Mutations in a helical minibinder against a MerR-type domain

The target, an HTH merR-type domain-containing protein from Bacilli, has the sequence: MNSLDFALNTSIPSAQLDFDHTDLTFYATDWDAYRPENAKPFLYNERPLTVYPLKELSRAFHVAGIPRSQQQLIKWETDGVLPPTPFTMGRKRFYTENQIRTIVDIALECGLRPRTHVKKTNFSELAHKELAYILQLELKTELPLG

The starting binder, 73 residues long, has the sequence: QIDFANDDFTEEEAIAYIAMIVAALEYYIARIKELINSPDIDPAERFELRQLKWEASGNLRALLAQLKEKRAQ

A model of the two together, with the target as the first chain:
Amino acid sequence: MNSLDFALNTSIPSAQLDFDHTDLTFYATDWDAYRPENAKPFLYNERPLTVYPLKELSRAFHVAGIPRSQQQLIKWETDGVLPPTPFTMGRKRFYTENQIRTIVDIALECGLRPRTHVKKTNFSELAHKELAYILQLELKTELPLG
Amino acid sequence: QIDFANDDFTEEEAIAYIAMIVAALEYYIARIKELINSPDIDPAERFELRQLKWEASGNLRALLAQLKEKRAQ
Repeated sequence: MNSLDFALNTSIPSAQLDFDHTDLTFYATDWDAYRPENAKPFLYNERPLTVYPLKELSRAFHVAGIPRSQQQLIKWETDGVLPPTPFTMGRKRFYTENQIRTIVDIALECGLRPRTHVKKTNFSELAHKELAYILQLELKTELPLG
Repeated sequence: QIDFANDDFTEEEAIAYIAMIVAALEYYIARIKELINSPDIDPAERFELRQLKWEASGNLRALLAQLKEKRAQ
């Protein structure tokens, strides 16, 4: 059931129908409105994909209110915090929309704030697990389990 | 965006209807976030829930913009 079907079939108590929703700031976040920019066509093993550069991942973190620089994100990869993306051209890193959305969602769910040290959270464990699944889906192939 | 192609809706009625749907979507999103954090889900289930959350958030954003426009008149 999609979100509009759910919402149209749900009864909300009349006392909760406050028509001044401009005071309900918790749901018009910049992250909820995020859509990736700087799309690039990419060919991975003869499969066309739409990917985005590392600067777009950094922009996504800024939009989410937990800014991380490109250099910090490279360090996460180097330190084994963030798994490497297979979508590379030379030394340049690219990510699909699903990778970007999931990375930042996990960071928010782990309670990362602008100054939180990522190694004090379970971000790395969750990121490795979920990004492995996303890679399998994006490539539409069975991946080696080992 | 909700289309009010019916001439029976006053501006106040349209605002109330959109506000009701906004509240239902906020509830729906909160429930999805709880399910995403469930200890029993696997990556495939979590991914599907993230897709549902992203769709719902987009719909919520569009309805909040519509509501703001109607209240500005």

The binder meets the site with two helices. The first lies against a largely nonpolar stretch near the target's N-terminus, including F6, A7, L8 and I12. The second sets F47 against target Y133, I134 and L137, and R46, R50 and K53 against the acidic patch of target D105, E109 and E130. All structures and outcomes here come from computational prediction, and none is measured.

The first step is A56N, in the second helix, and predicted affinity stays level. The alanine only grazes target S3 and the asparagine finds no lasting partner, so the position seems peripheral. The starting design is kept.

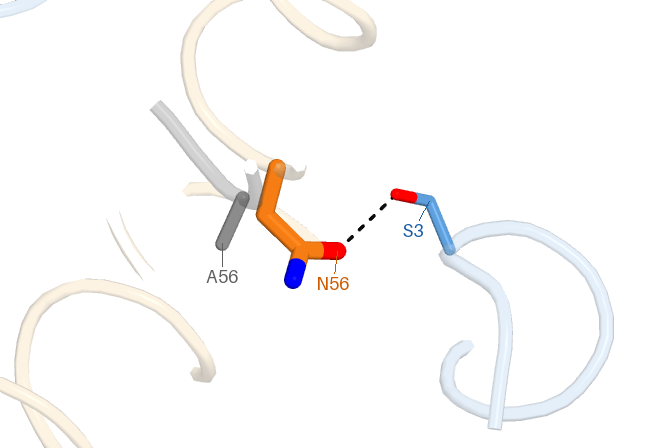
A56N beside target S3, with the old side chain in gray, the new one in orange and target residues in blue. Each close-up shows one of several predicted models, with close polar atoms joined by dashes; the description keeps to bonds found in a majority of the models.

With Y27A, in the first helix, the binder is expected to track the starting design closely. The tyrosine rests against target F6, whereas alanine makes no steady contact. That ring contact appears dispensable, and the mutation is not retained.

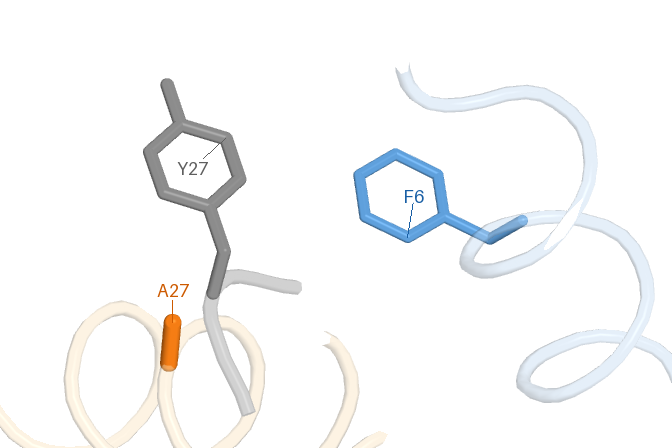
Y27A with target F6.

The neighbouring Y28I change is neutral for predicted binding. Tyrosine lies against target S3 and F6, and isoleucine against F6 and A7, so one packing arrangement may simply replace another. Tyrosine stays.

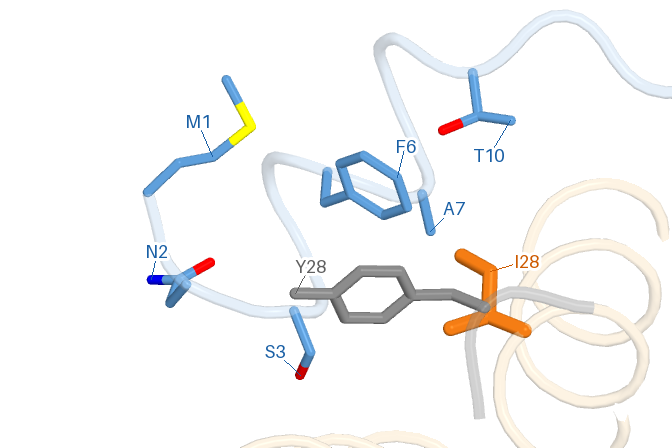
Y28I with target M1, N2, S3, F6, A7 and T10.

Modelled binding after Y27M is on par with that of the starting design. Methionine, though long and flexible, does not keep the contact with target F6. As with alanine, the loss seems to cost little, and the design is unchanged.

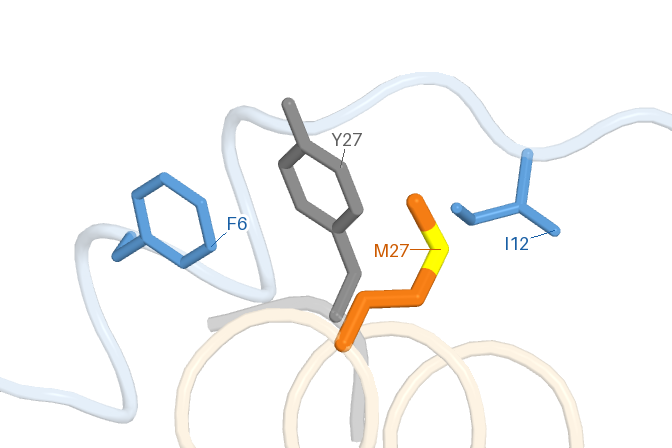
Y27M with target F6 and I12.

For the E26P variant, in the first helix, predicted affinity rises. The glutamate merely brushes target H21, L24, F26 and Y27, while proline packs against L24 and Y27. A compact nonpolar ring plausibly suits these side chains better than a carboxylate does. Proline may also reshape the helix, since binder Y17, I21 and Y28 gain contacts near the target's N-terminus. This becomes the best design so far.

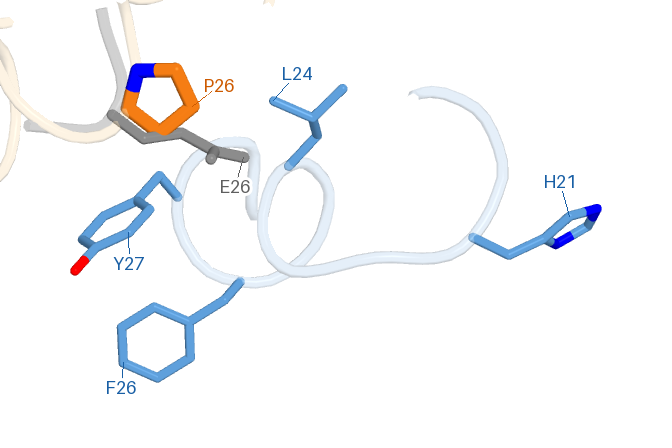
E26P with target H21, L24, F26 and Y27.

With A19K/P43I, one mutation in each helix, the binder is predicted to outbind the best design so far. Lysine reaches target F19, where alanine had no steady contact. Isoleucine keeps the proline's contact with target Y133 and extends to K129 and E130. Either addition could explain the gain, and both are carried forward.

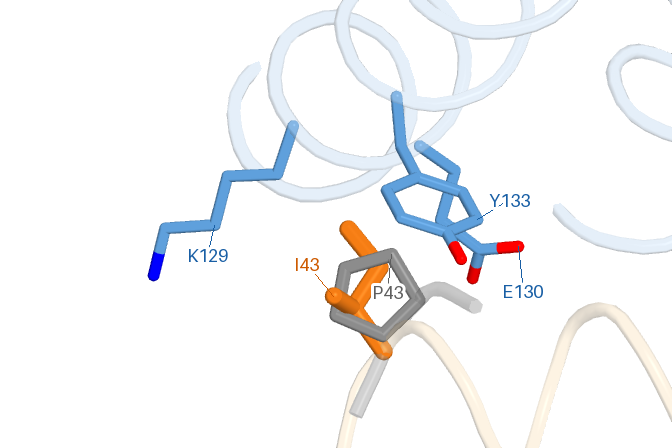
P43I with target K129, E130 and Y133.

The R50K change, in the second helix, hurts predicted binding. Arginine forms salt bridges with target D105, E109 and E130, but lysine loses D105. The charge is the same, so the broad guanidinium group is probably what spans the patch. Arginine is kept.

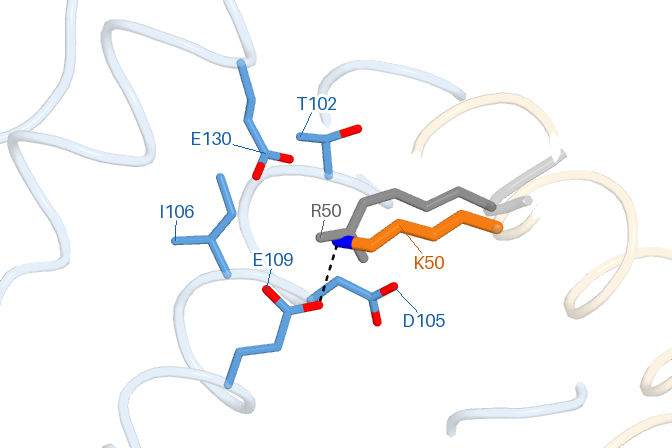
R50K with target T102, D105, I106, E109 and E130.

Computed binding after K33N matches that of the best design so far. The lysine's salt bridge to target D32 disappears and asparagine offers no replacement, which suggests that this ion pair contributes little. The mutation is dropped.

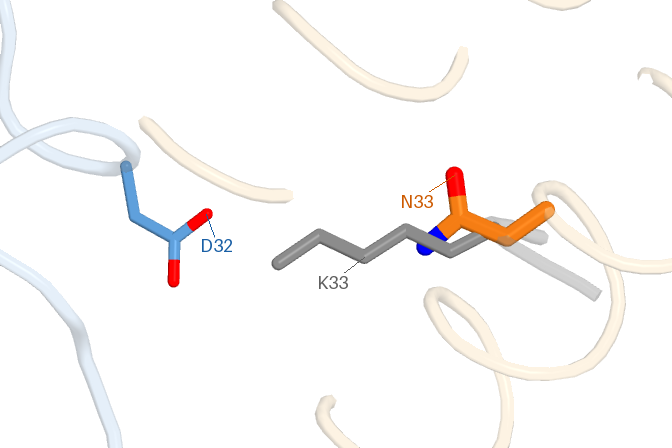
K33N with target D32.

For K19F, in the first helix, predicted affinity rises. Lysine touches only target F19, whereas phenylalanine settles among target L17, D18, F19, T22 and Y27, and binder I15 also comes against target F19. The aromatic ring likely fills this partly hydrophobic recess better than a charged chain can. The variant becomes the best design so far.

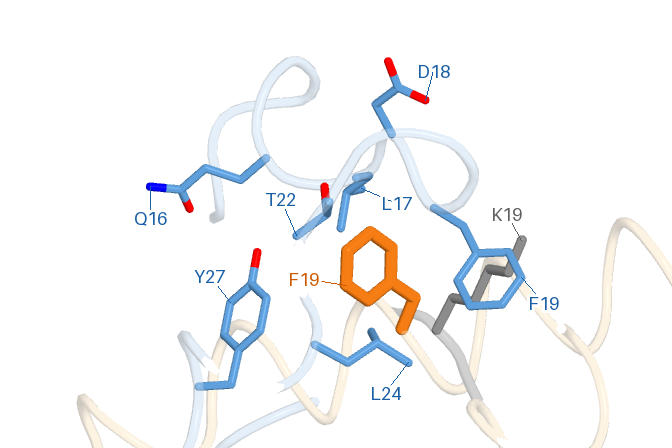
K19F with target Q16, L17, D18, F19, T22, L24 and Y27.

With K68E, late in the second helix, the binder is expected to perform much like the best design so far. Both residues lie against target L24, presumably through their aliphatic stems, so the sign of the charge seems unimportant. Lysine remains.

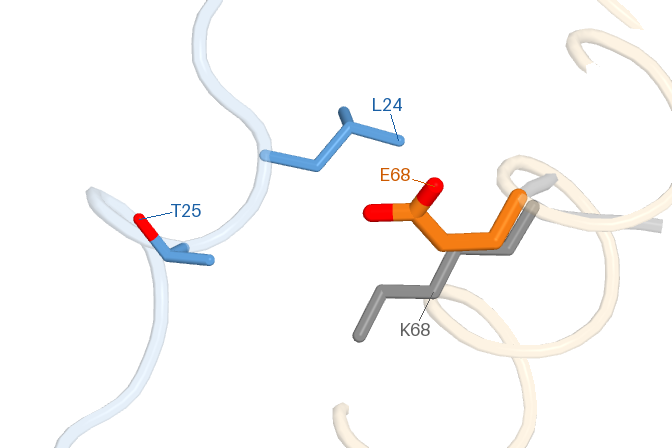
K68E with target L24 and T25.

The Y28L change hurts modelled binding. In the present design the tyrosine hydrogen-bonds to the backbone of target M1 and S3 and packs against N2, S3 and F6, while leucine only touches S3. Isoleucine was tolerated here earlier, but in a design without those hydrogen bonds, so the tyrosine may have grown in importance. It is retained.

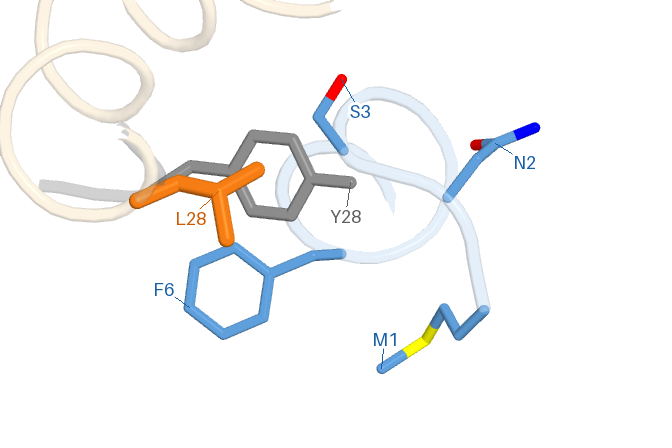
Y28L with target M1, N2, S3 and F6.

Predicted binding after F19K/I21F is worse than that of the best design so far. Lysine again reaches only target F19, and the new ring at position 21 keeps target L4 while trading A7 for L8. Emptying the recess is a likely cause, but this step cannot separate the two mutations. Neither is kept.

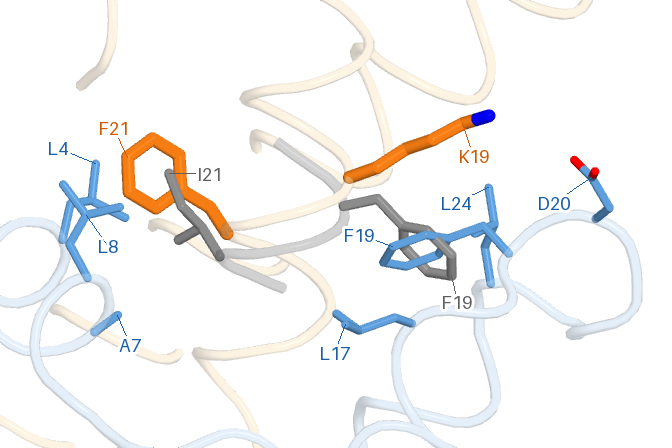
F19K/I21F with target L4, A7, L8, L17, F19, D20 and L24.

For A23R, in the first helix, predicted affinity holds level. Arginine touches target Y27 as alanine does and forms no salt bridge, so its length and charge appear to add nothing. Alanine stays.

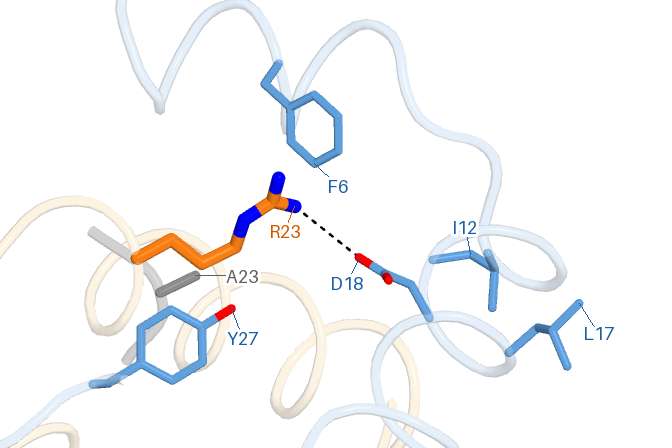
A23R with target F6, I12, L17, D18 and Y27.

With F19K/A23R, the binder is expected to underperform the best design so far. Lysine has no steady contact, and arginine moves from target Y27 to F19. Since A23R alone is neutral, the missing phenylalanine is the likelier cause. The pair is discarded.

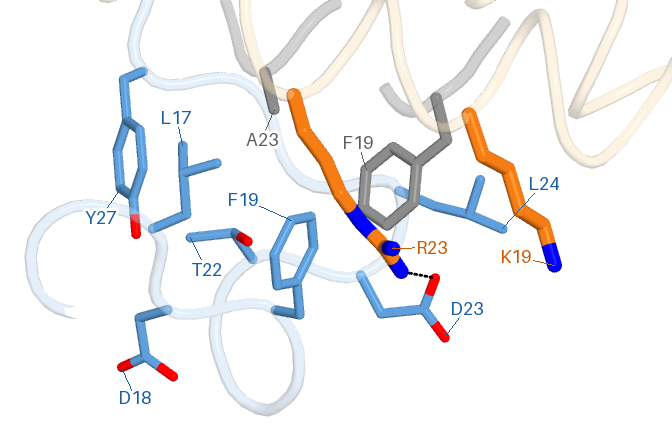
F19K/A23R with target L17, D18, F19, T22, D23, L24 and Y27.

The F19K/N59D change also weakens predicted binding. In the second helix, aspartate preserves the asparagine's hydrogen bond to target S3, while position 19 retains only target F19. The lost packing could account for the result, although the effect of N59D alone is unknown. Neither mutation is adopted.

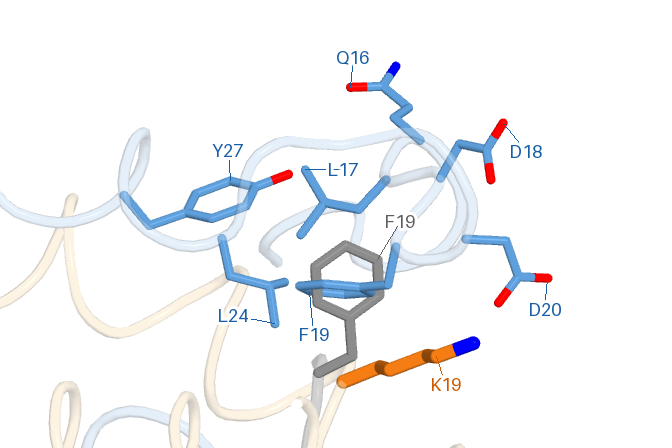
F19K with target Q16, L17, D18, F19, D20, L24 and Y27.

Modelled binding after V22I, in the first helix, is poorer than that of the best design so far. Both residues pack against target Y27, but binder F19 loses its own contact with that ring. The extra methyl group may crowd a closely fitted spot, and valine is kept.

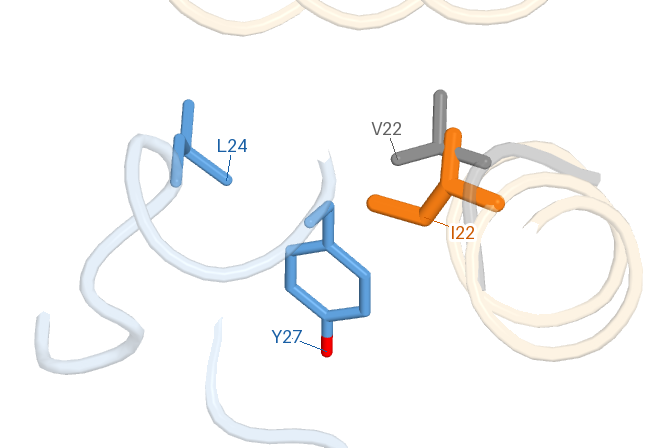
V22I with target L24 and Y27.

For R71M, near the binder's C-terminus, predicted affinity falls. Arginine hydrogen-bonds to the backbone of target F19 and T22 and lies against F19 and L24. Methionine cannot donate such bonds and makes no steady contact, which probably frees this end of the helix from the target's loop. Arginine stays.

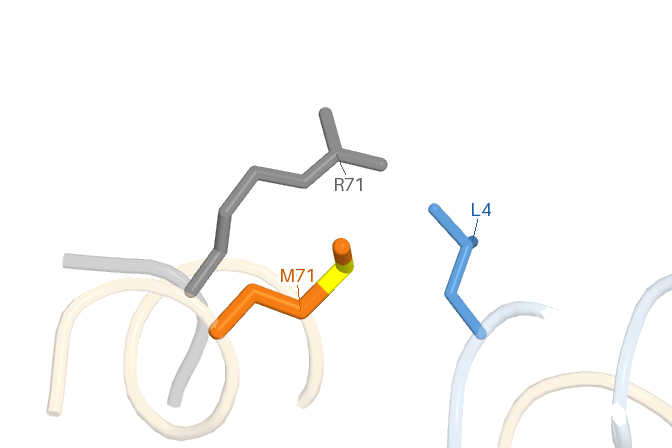
R71M with target L4, the old binder laid onto the new pose.

With F19K/K68E, the binder is predicted to bind less well than the best design so far. Position 19 again keeps only target F19, glutamate leaves target L24, and binder R71 loses its bond to the target F19 backbone. K68E alone is neutral, so the loss of the ring is again implicated. The pair is set aside.

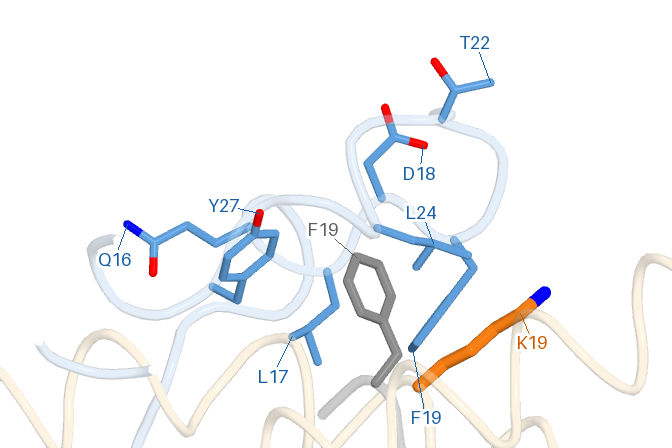
F19K with target Q16, L17, D18, F19, T22, L24 and Y27.

The I21F change on its own hurts predicted binding. Isoleucine packs against target L4 and A7, and phenylalanine against A7 and L8. The ring may fit this helical surface less well, though the contacts alone do not explain the loss. Isoleucine is kept.

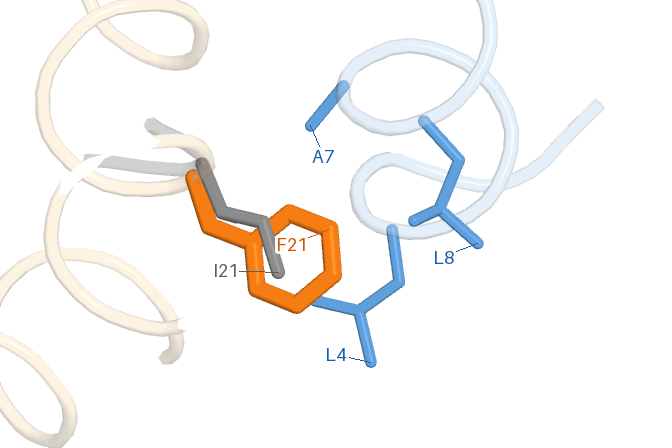
I21F with target L4, A7 and L8.

The best design overall carries A19F/E26P/P43I and is predicted to bind far better than the start, with a confidently modelled interface. Its sequence is: QIDFANDDFTEEEAIAYIFMIVAALPYYIARIKELINSPDIDIAERFELRQLKWEASGNLRALLAQLKEKRAQ

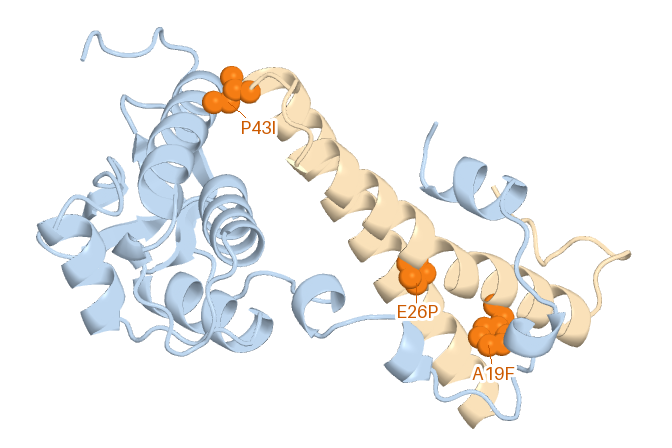
The final complex, with the target in pale blue, the binder in pale orange and side chains that differ from the start as orange spheres.

Against this target, the predictions favor close nonpolar packing along the binder's first helix: an aromatic ring at position 19 for the recess around target F19, and compact valine at 22 and proline at 26 against target Y27. They also favor isoleucine at 21 against target L4 and A7, and a tyrosine at 28 that can hydrogen-bond to the target's N-terminal backbone. On the second helix they favor arginine at 50 across target D105, E109 and E130, and arginine at 71 for the backbone of target F19 and T22. Isoleucine at 43 belongs to the favored design, though its separate contribution is unknown, and F47 and W54 contact the target throughout but are untested.

Binder positions 23, 27, 33, 56 and 68 tolerate the single substitutions tried. The predictions argue against lysine in place of F19 or R50, added bulk at 21 or 22, leucine at 28 and methionine at 71.